# Fitting a helical minibinder to a ferredoxin-type domain

How can a helix bind a surface that mixes positive charge, exposed backbone and hydrophobic side chains? Polar groups give up water on binding and need new partners, while nonpolar groups need a close fit. That was the problem posed by this target, a 2Fe-2S ferredoxin-type domain-containing protein from the Bacteroidota/Chlorobiota group.

Target sequence: MAIILDIKNLNQKTILLSEKKTILHSLAENNIDWMQACGAKGRCTTCKMIILEGEEYLNSLTEAENKFLAQERLKPHERLACQAMPLENEKATISVKVPKIYQLPHIEYQD

Starting binder, 64 residues: SEEKLENAVDELIDKFALIILEFARQGKTDPEELIQEFRDAFEETVKKYGVDPEEVLEKMKEIF

The two are predicted to dock like this:
Amino acid sequence: MAIILDIKNLNQKTILLSEKKTILHSLAENNIDWMQACGAKGRCTTCKMIILEGEEYLNSLTEAENKFLAQERLKPHERLACQAMPLENEKATISVKVPKIYQLPHIEYQD
Amino acid sequence: SEEKLENAVDELIDKFALIILEFARQGKTDPEELIQEFRDAFEETVKKYGVDPEEVLEKMKEIF
Repeated sequence: MAIILDIKNLNQKTILLSEKKTILHSLAENNIDWMQACGAKGRCTTCKMIILEGEEYLNSLTEAENKFLAQERLKPHERLACQAMPLENEKATISVKVPKIYQLPHIEYQD
Repeated sequence: SEEKLENAVDELIDKFALIILEFARQGKTDPEELIQEFRDAFEETVKKYGVDPEEVLEKMKEIF
């Protein structure tokens, strides 16, 4: 199992993902600071990530994500890190970037 | 309705988070300015959804 998340605008950091964990959980295990105002409860959009490549390797949008999409608070090709989980695969790369509006002030990103 | 109340609370969580982030990015430290921005966002959202502000405040306390 080699499902990799590549965070393009955060020094192109890469981490290993697990199909049994949300991307937010994997980010936390790798000590990568990520915005999450609601505590990963699916009640906010602050943990969103823009999917650049590999969207087909993620689970379907959750009920929370579909609600926010219908409200136009989540856009096409955006996923919530607290909801998104990689599907089982032998080898995959999912490329993302942190949206500018939710970038943390103490971290330097590459836009 | 309960749905409107929940939607108003969800939107406020996003708005409050963005207000805090923008204050931090700009190096702002004036608590009165921060409180005013929270108040403005709260009033705007309550009006948008047509909900009882006291019920919104009660729900926000349950989350935080």

All structures here were computed, and every effect on binding came from calculation rather than experiment. The binder's first helix lay across a site formed mostly by target loops. At each step, a script edited the best binder so far, the incumbent, and the variant was compared with it.

## 1. D14->Y

Binder D14 packed against target C44 and T45, hydrogen-bonded to T45's side chain and backbone, and formed a salt bridge with target R73. The edit D14->Y was strongly disfavored by the calculation. No reliable pose emerged. A bulky, neutral ring probably could not replace a compact carboxylate among these polar partners.

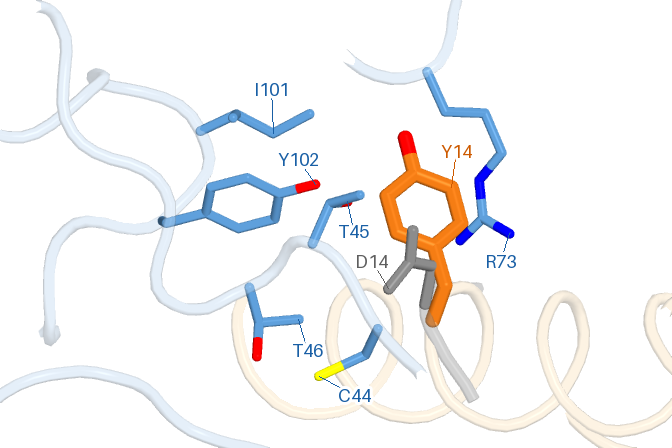
D14->Y near target C44, T45 and R73, with the old side chain gray, the new one orange and target residues blue. Throughout, dashed lines are the polar contacts of just the one model drawn; the text follows the consensus of the predictions, so the two can differ.

## 2. D10->Q and L21->Q

Binder D10 formed salt bridges with target R43 and K67, while L21 rested on target M35 and Y102. With glutamine at both positions, the modelled interaction got weaker. The pose was uncertain, and either the lost charge or the lost hydrophobic packing could have been responsible.

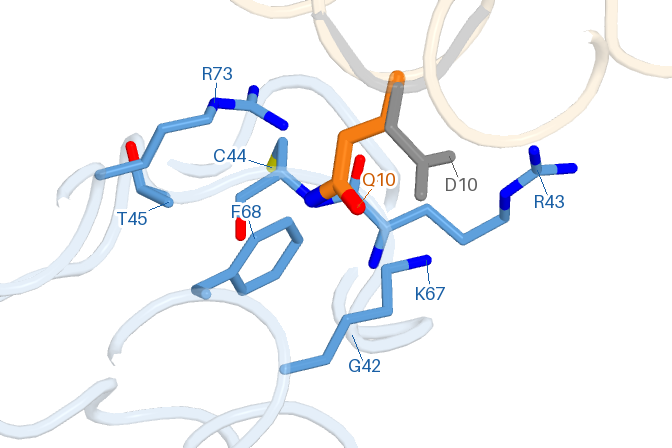
D10->Q, laid onto the earlier design's pose, near target R43, K67 and R73.

## 3. R25->V

Binder R25 hydrogen-bonded to the backbone of target K100, I101 and Q103. Replacing it with valine was expected to reduce affinity. V25 only packed against target P105, presumably a poor trade for arginine's reach and hydrogen-bond donors.

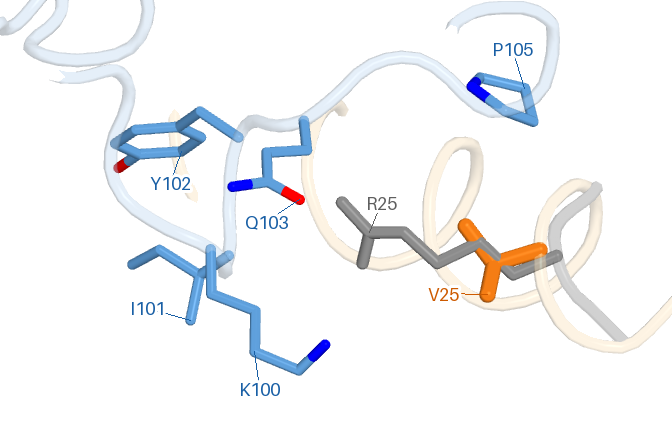
R25->V beside target K100, I101, Q103 and P105.

## 4. V9->A

Binder V9 grazed target R43. Shortening it to alanine left the modelled interaction essentially unchanged. A9 had no lasting target contact. Binder I63 gained contacts with target K41 and R43 while binder E6 lost its salt bridge to R43, changes that may have offset each other.

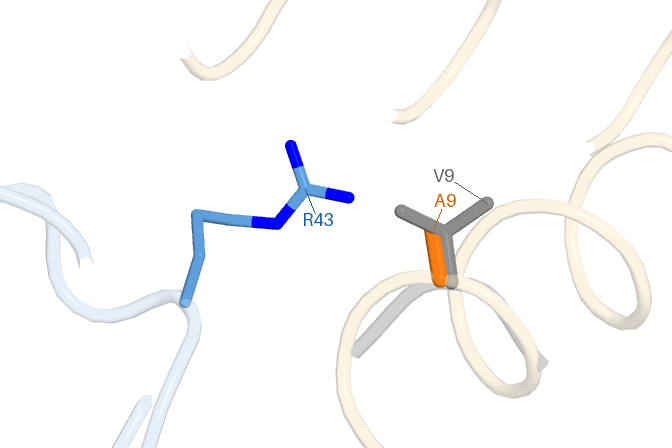
V9->A near target R43.

## 5. D10->S

Besides its salt bridges, binder D10 packed against target R43 and hydrogen-bonded through its own backbone to target R73. The calculation favored D10->S, and the variant became the incumbent.

S10 gave up the salt bridges but kept the backbone bond, adding hydrogen bonds to R73 and to R43's backbone. Binder I63 also settled against R43, while D14 lost its packing on target C44. A small hydroxyl apparently suited this spot better than a carboxylate, despite the surrounding positive charge.

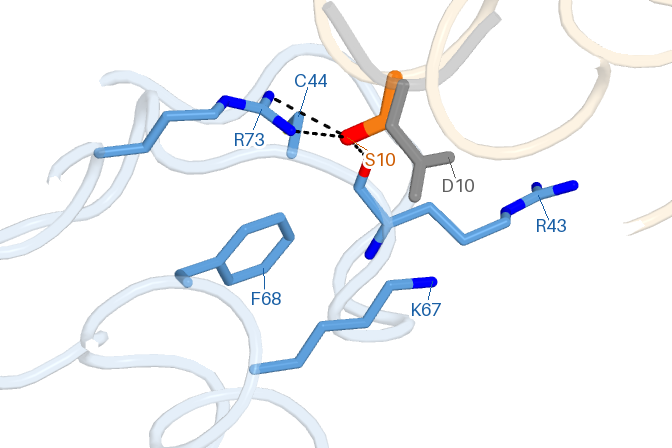
D10->S among target R43, K67 and R73.

## 6. Y49->W and E62->L

Neither binder Y49, in helix 2, nor E62, in helix 3, held a contact with the target. The calculation was indifferent to this pair of edits. The new residues also stayed clear of the target, which likely explained the result, although binder I63 slipped off target R43.

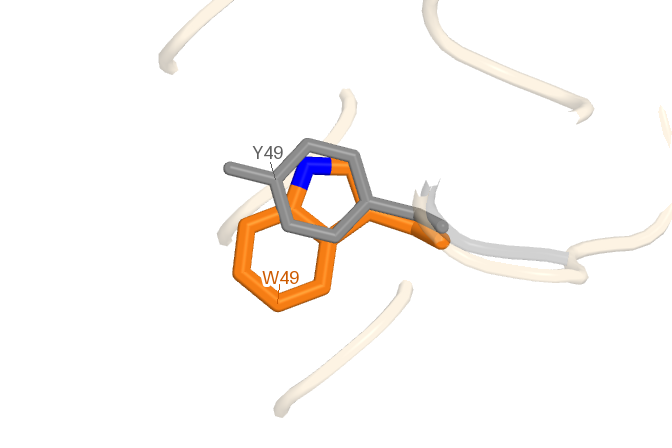
Y49->W, with no target residue close enough to draw.

## 7. I13->V and D14->E

Binder I13 packed against target A37, C38 and C44, and D14 engaged target T45 and R73. The modelled interaction weakened when both were edited. E14 kept those partners and reached target T46 and Y102, but V13 touched only A37, and binder I63 left target R43. Lost packing may have outweighed the added contacts, though neither edit was tested alone.

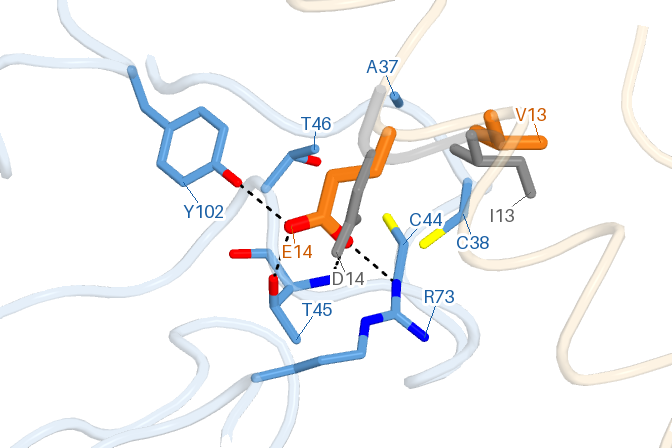
I13->V and D14->E near target A37, C38, C44, T45, R73 and Y102.

## 8. L18->E and F64->H

Binder L18 lay against target I101 and Y102, and the terminal F64 brushed target A37. These edits made no appreciable difference to predicted affinity. E18 packed against the same residues, probably through its methylene groups. H64 made no stable contact, and binder R25 lost its bond to the I101 backbone.

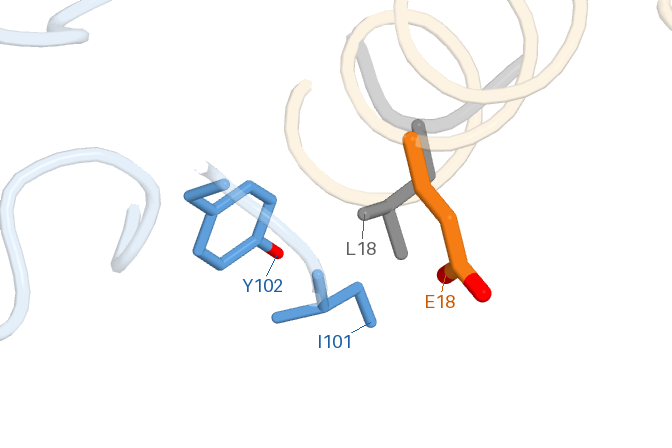
L18->E beside target I101 and Y102.

## 9. K15->Q

Binder K15 had no persistent target partner. With glutamine there, the modelled interaction held steady. Q15 found no partner either, suggesting that this charge mattered little.

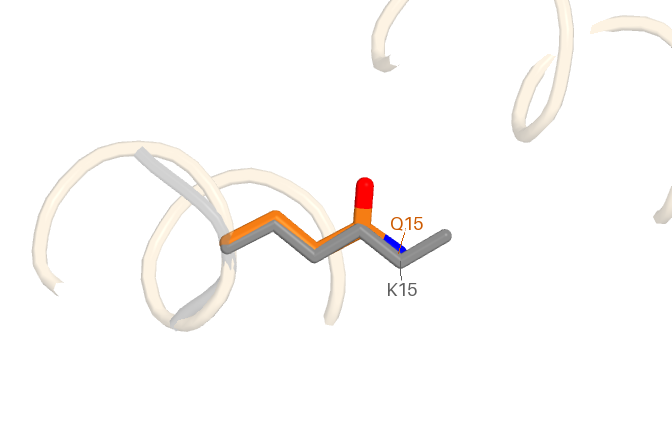
K15->Q, with no target residue near enough to show.

## 10. I13->M and R25->F

Binder I13 sat against target A37, C38 and C44, while R25 bonded to backbone in the target's K100–Q103 stretch. The combination was disfavored by the calculation. M13 lost A37, and F25 traded hydrogen bonds for packing on target Q103, L104 and P105. That trade echoed step 3, though methionine may have shared the cost.

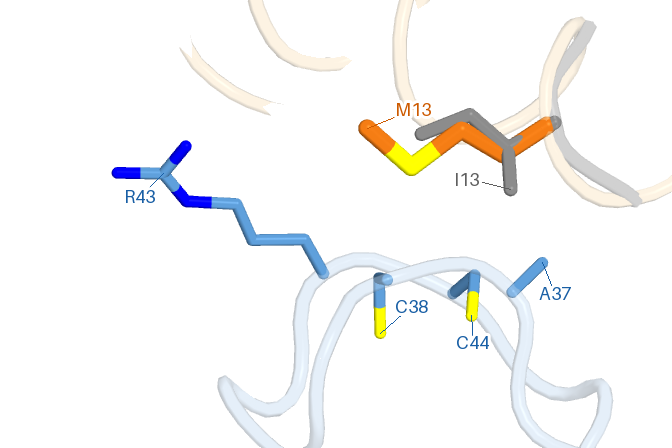
I13->M near target A37, C38 and C44.

## 11. E11->L and F64->L

Binder E11 and F64 made only glancing contact with target R73 and A37, respectively. Leucine at both positions was expected to leave affinity about the same. L11 packed against R73, apparently to little effect, and L64 had no regular contact.

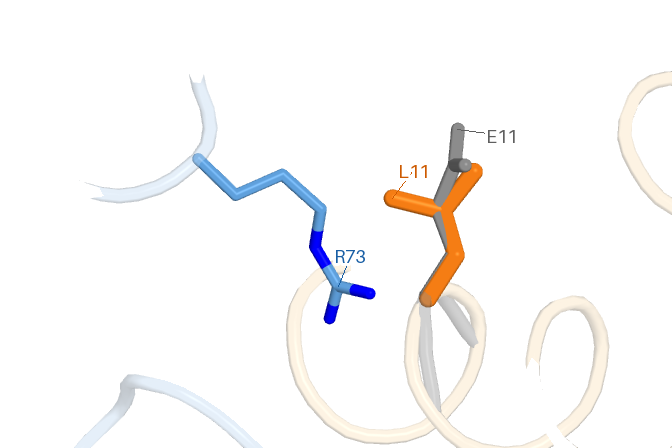
E11->L beside target R73.

## 12. L18->I and F64->Q

Binder L18 packed against target I101 and Y102, while F64 skimmed target A37. The modelled interaction got stronger, and both edits entered the incumbent. I18 retained only Y102, and Q64 made no lasting contact. These contacts did not explain the gain, and neither edit could be credited alone.

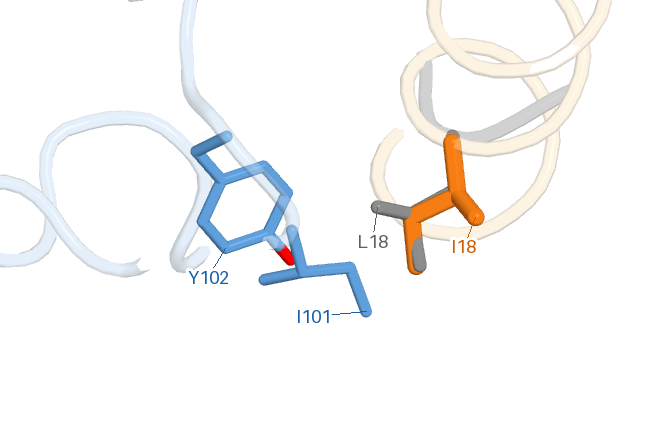
L18->I next to target I101 and Y102.

## 13. S10->F and I63->N

Binder S10 hydrogen-bonded to target R73 and the R43 backbone, and I63 leaned on R43. Together, these edits were expected to reduce affinity sharply. The model gave no dependable pose. Phenylalanine lacked the hydroxyl and may have crowded the site, while asparagine removed a hydrophobic side chain.

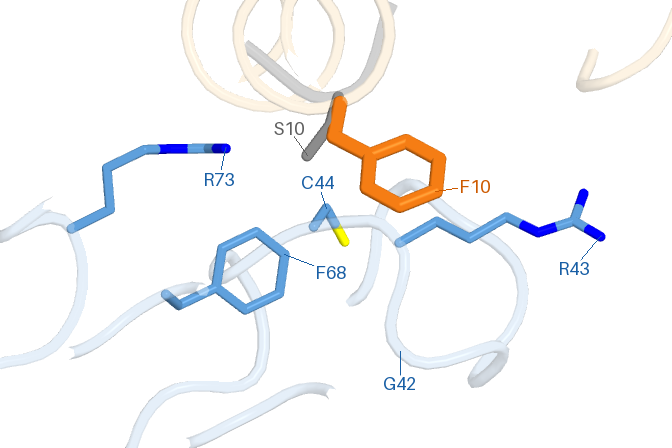
S10->F near target R43, F68 and R73.

## 14. E11->Q and R25->L

Binder E11 lightly touched target R73, and R25 bonded to the backbone of target I101 and Q103. The calculation disfavored the pair. Q11 packed against R73 and L25 against target P105. Since leucine, like valine and phenylalanine, lacked side-chain donors, the lost backbone bonds were the likelier cause.

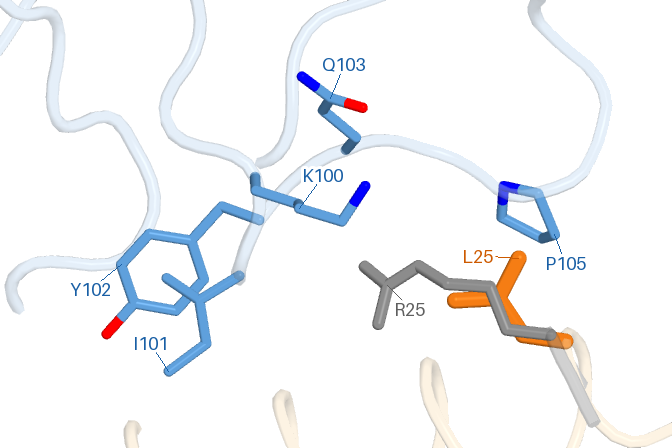
R25->L beside target I101, Q103 and P105.

## 15. V9->G and E11->K

Binder V9 now had no consistent target contact, and E11 sat at the fringe of target R73. The edits were expected to enhance affinity, and both were carried forward.

G9 remained out of contact, while K11 packed against R73 despite their like charges. Binder E6 gained a salt bridge with target R43, binder K59 came near that same arginine, and I13 lost target C38. A small shift in pose might have helped, but the contacts offered no clear explanation.

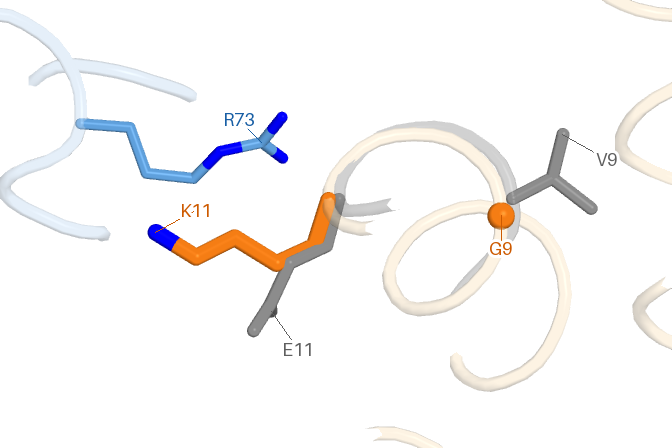
V9->G and E11->K, shown with target R73.

## 16. K11->E and I35->M

Binder K11 rested on target R73, while binder I35, in helix 2, had no stable target partner. The modelled interaction was about as strong after these edits. E11 again only grazed R73, M35 stayed out of contact, and binder R25 regained a bond to target K100's backbone. This suggested that lysine was not essential to the preceding gain.

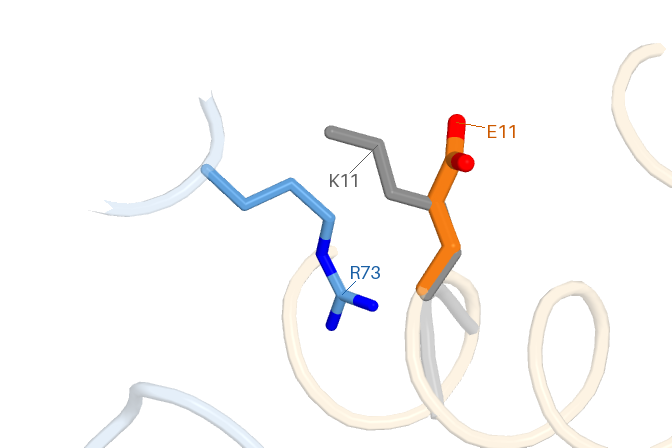
K11->E next to target R73.

## 17. S10->Y and I63->Y

Binder S10 bridged target R43 and R73 with hydrogen bonds, and I63 packed against R43. With two tyrosines, the modelled interaction got much weaker. Both rings packed against R43, and Y10 also met target F68, but of serine's hydrogen bonds only the one from its own backbone survived. Binder E6 switched its salt bridge from R43 to target K67. As in step 13, bulk at position 10 was a plausible cause, but position 63 had changed too.

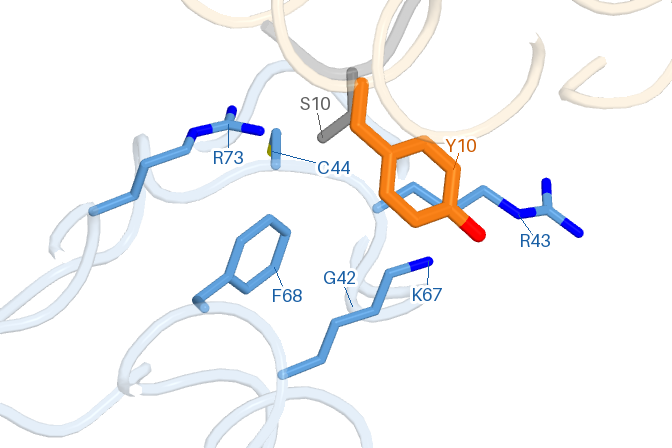
S10->Y among target R43, K67, F68 and R73.

## 18. N7->D and E33->D

Binder N7 hydrogen-bonded to target Q71, and E33, in helix 2, had no enduring target contact. The calculation neither favored nor disfavored the pair. D7 kept Q71 and added a salt bridge to target K67, while D33 remained uninvolved. The cost of shedding water may have offset the new attraction.

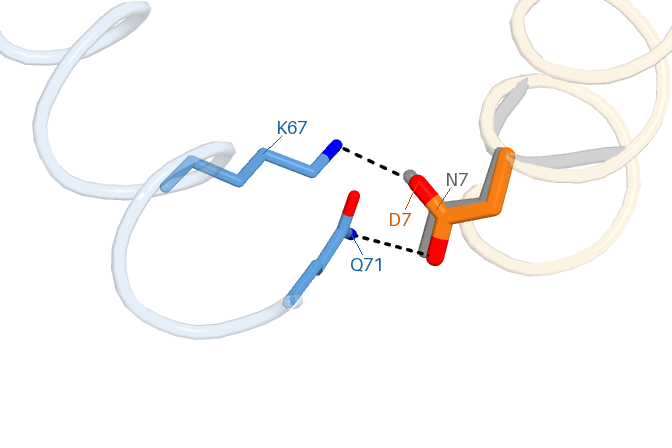
N7->D near target K67 and Q71.

## What the target asked of a binder

The best design came from step 15 and carried V9->G, D10->S, E11->K, L18->I and F64->Q. Its interface was confidently modelled, and the calculation strongly favored it over the start.

Final binder: SEEKLENAGSKLIDKFAIIILEFARQGKTDPEELIQEFRDAFEETVKKYGVDPEEVLEKMKEIQ

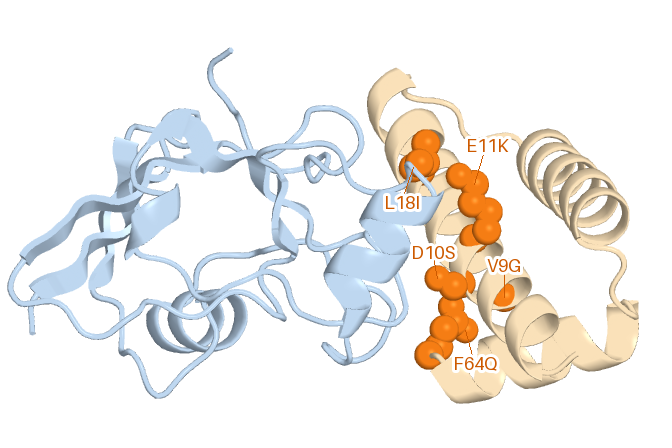
The final complex, with the target pale blue, the binder pale orange and side chains that differ from the start as orange spheres.

The predictions favored a small hydrogen-bonding side chain at binder position 10, between target R43 and R73; aspartate at 14, facing target T45 and R73; and arginine at 25, reaching the target backbone around Q103. Around these, the best design packed I13 against target A37 and C44, I18 against Y102, L21 against M35, Y102 and L104, and A24 against P105. Binder E6 and I63 engaged target R43, and N7 bonded to target Q71. Several of these preferences rested only on paired edits or modelled contacts, while positions 11 and 15 appeared tolerant.

The predictions argued against aromatic rings at 10 or 14, hydrophobic replacements at 25, and probably any loss of packing at 13. Although the site was rich in positive charge, they favored well-placed hydrogen bonds over simply adding salt bridges.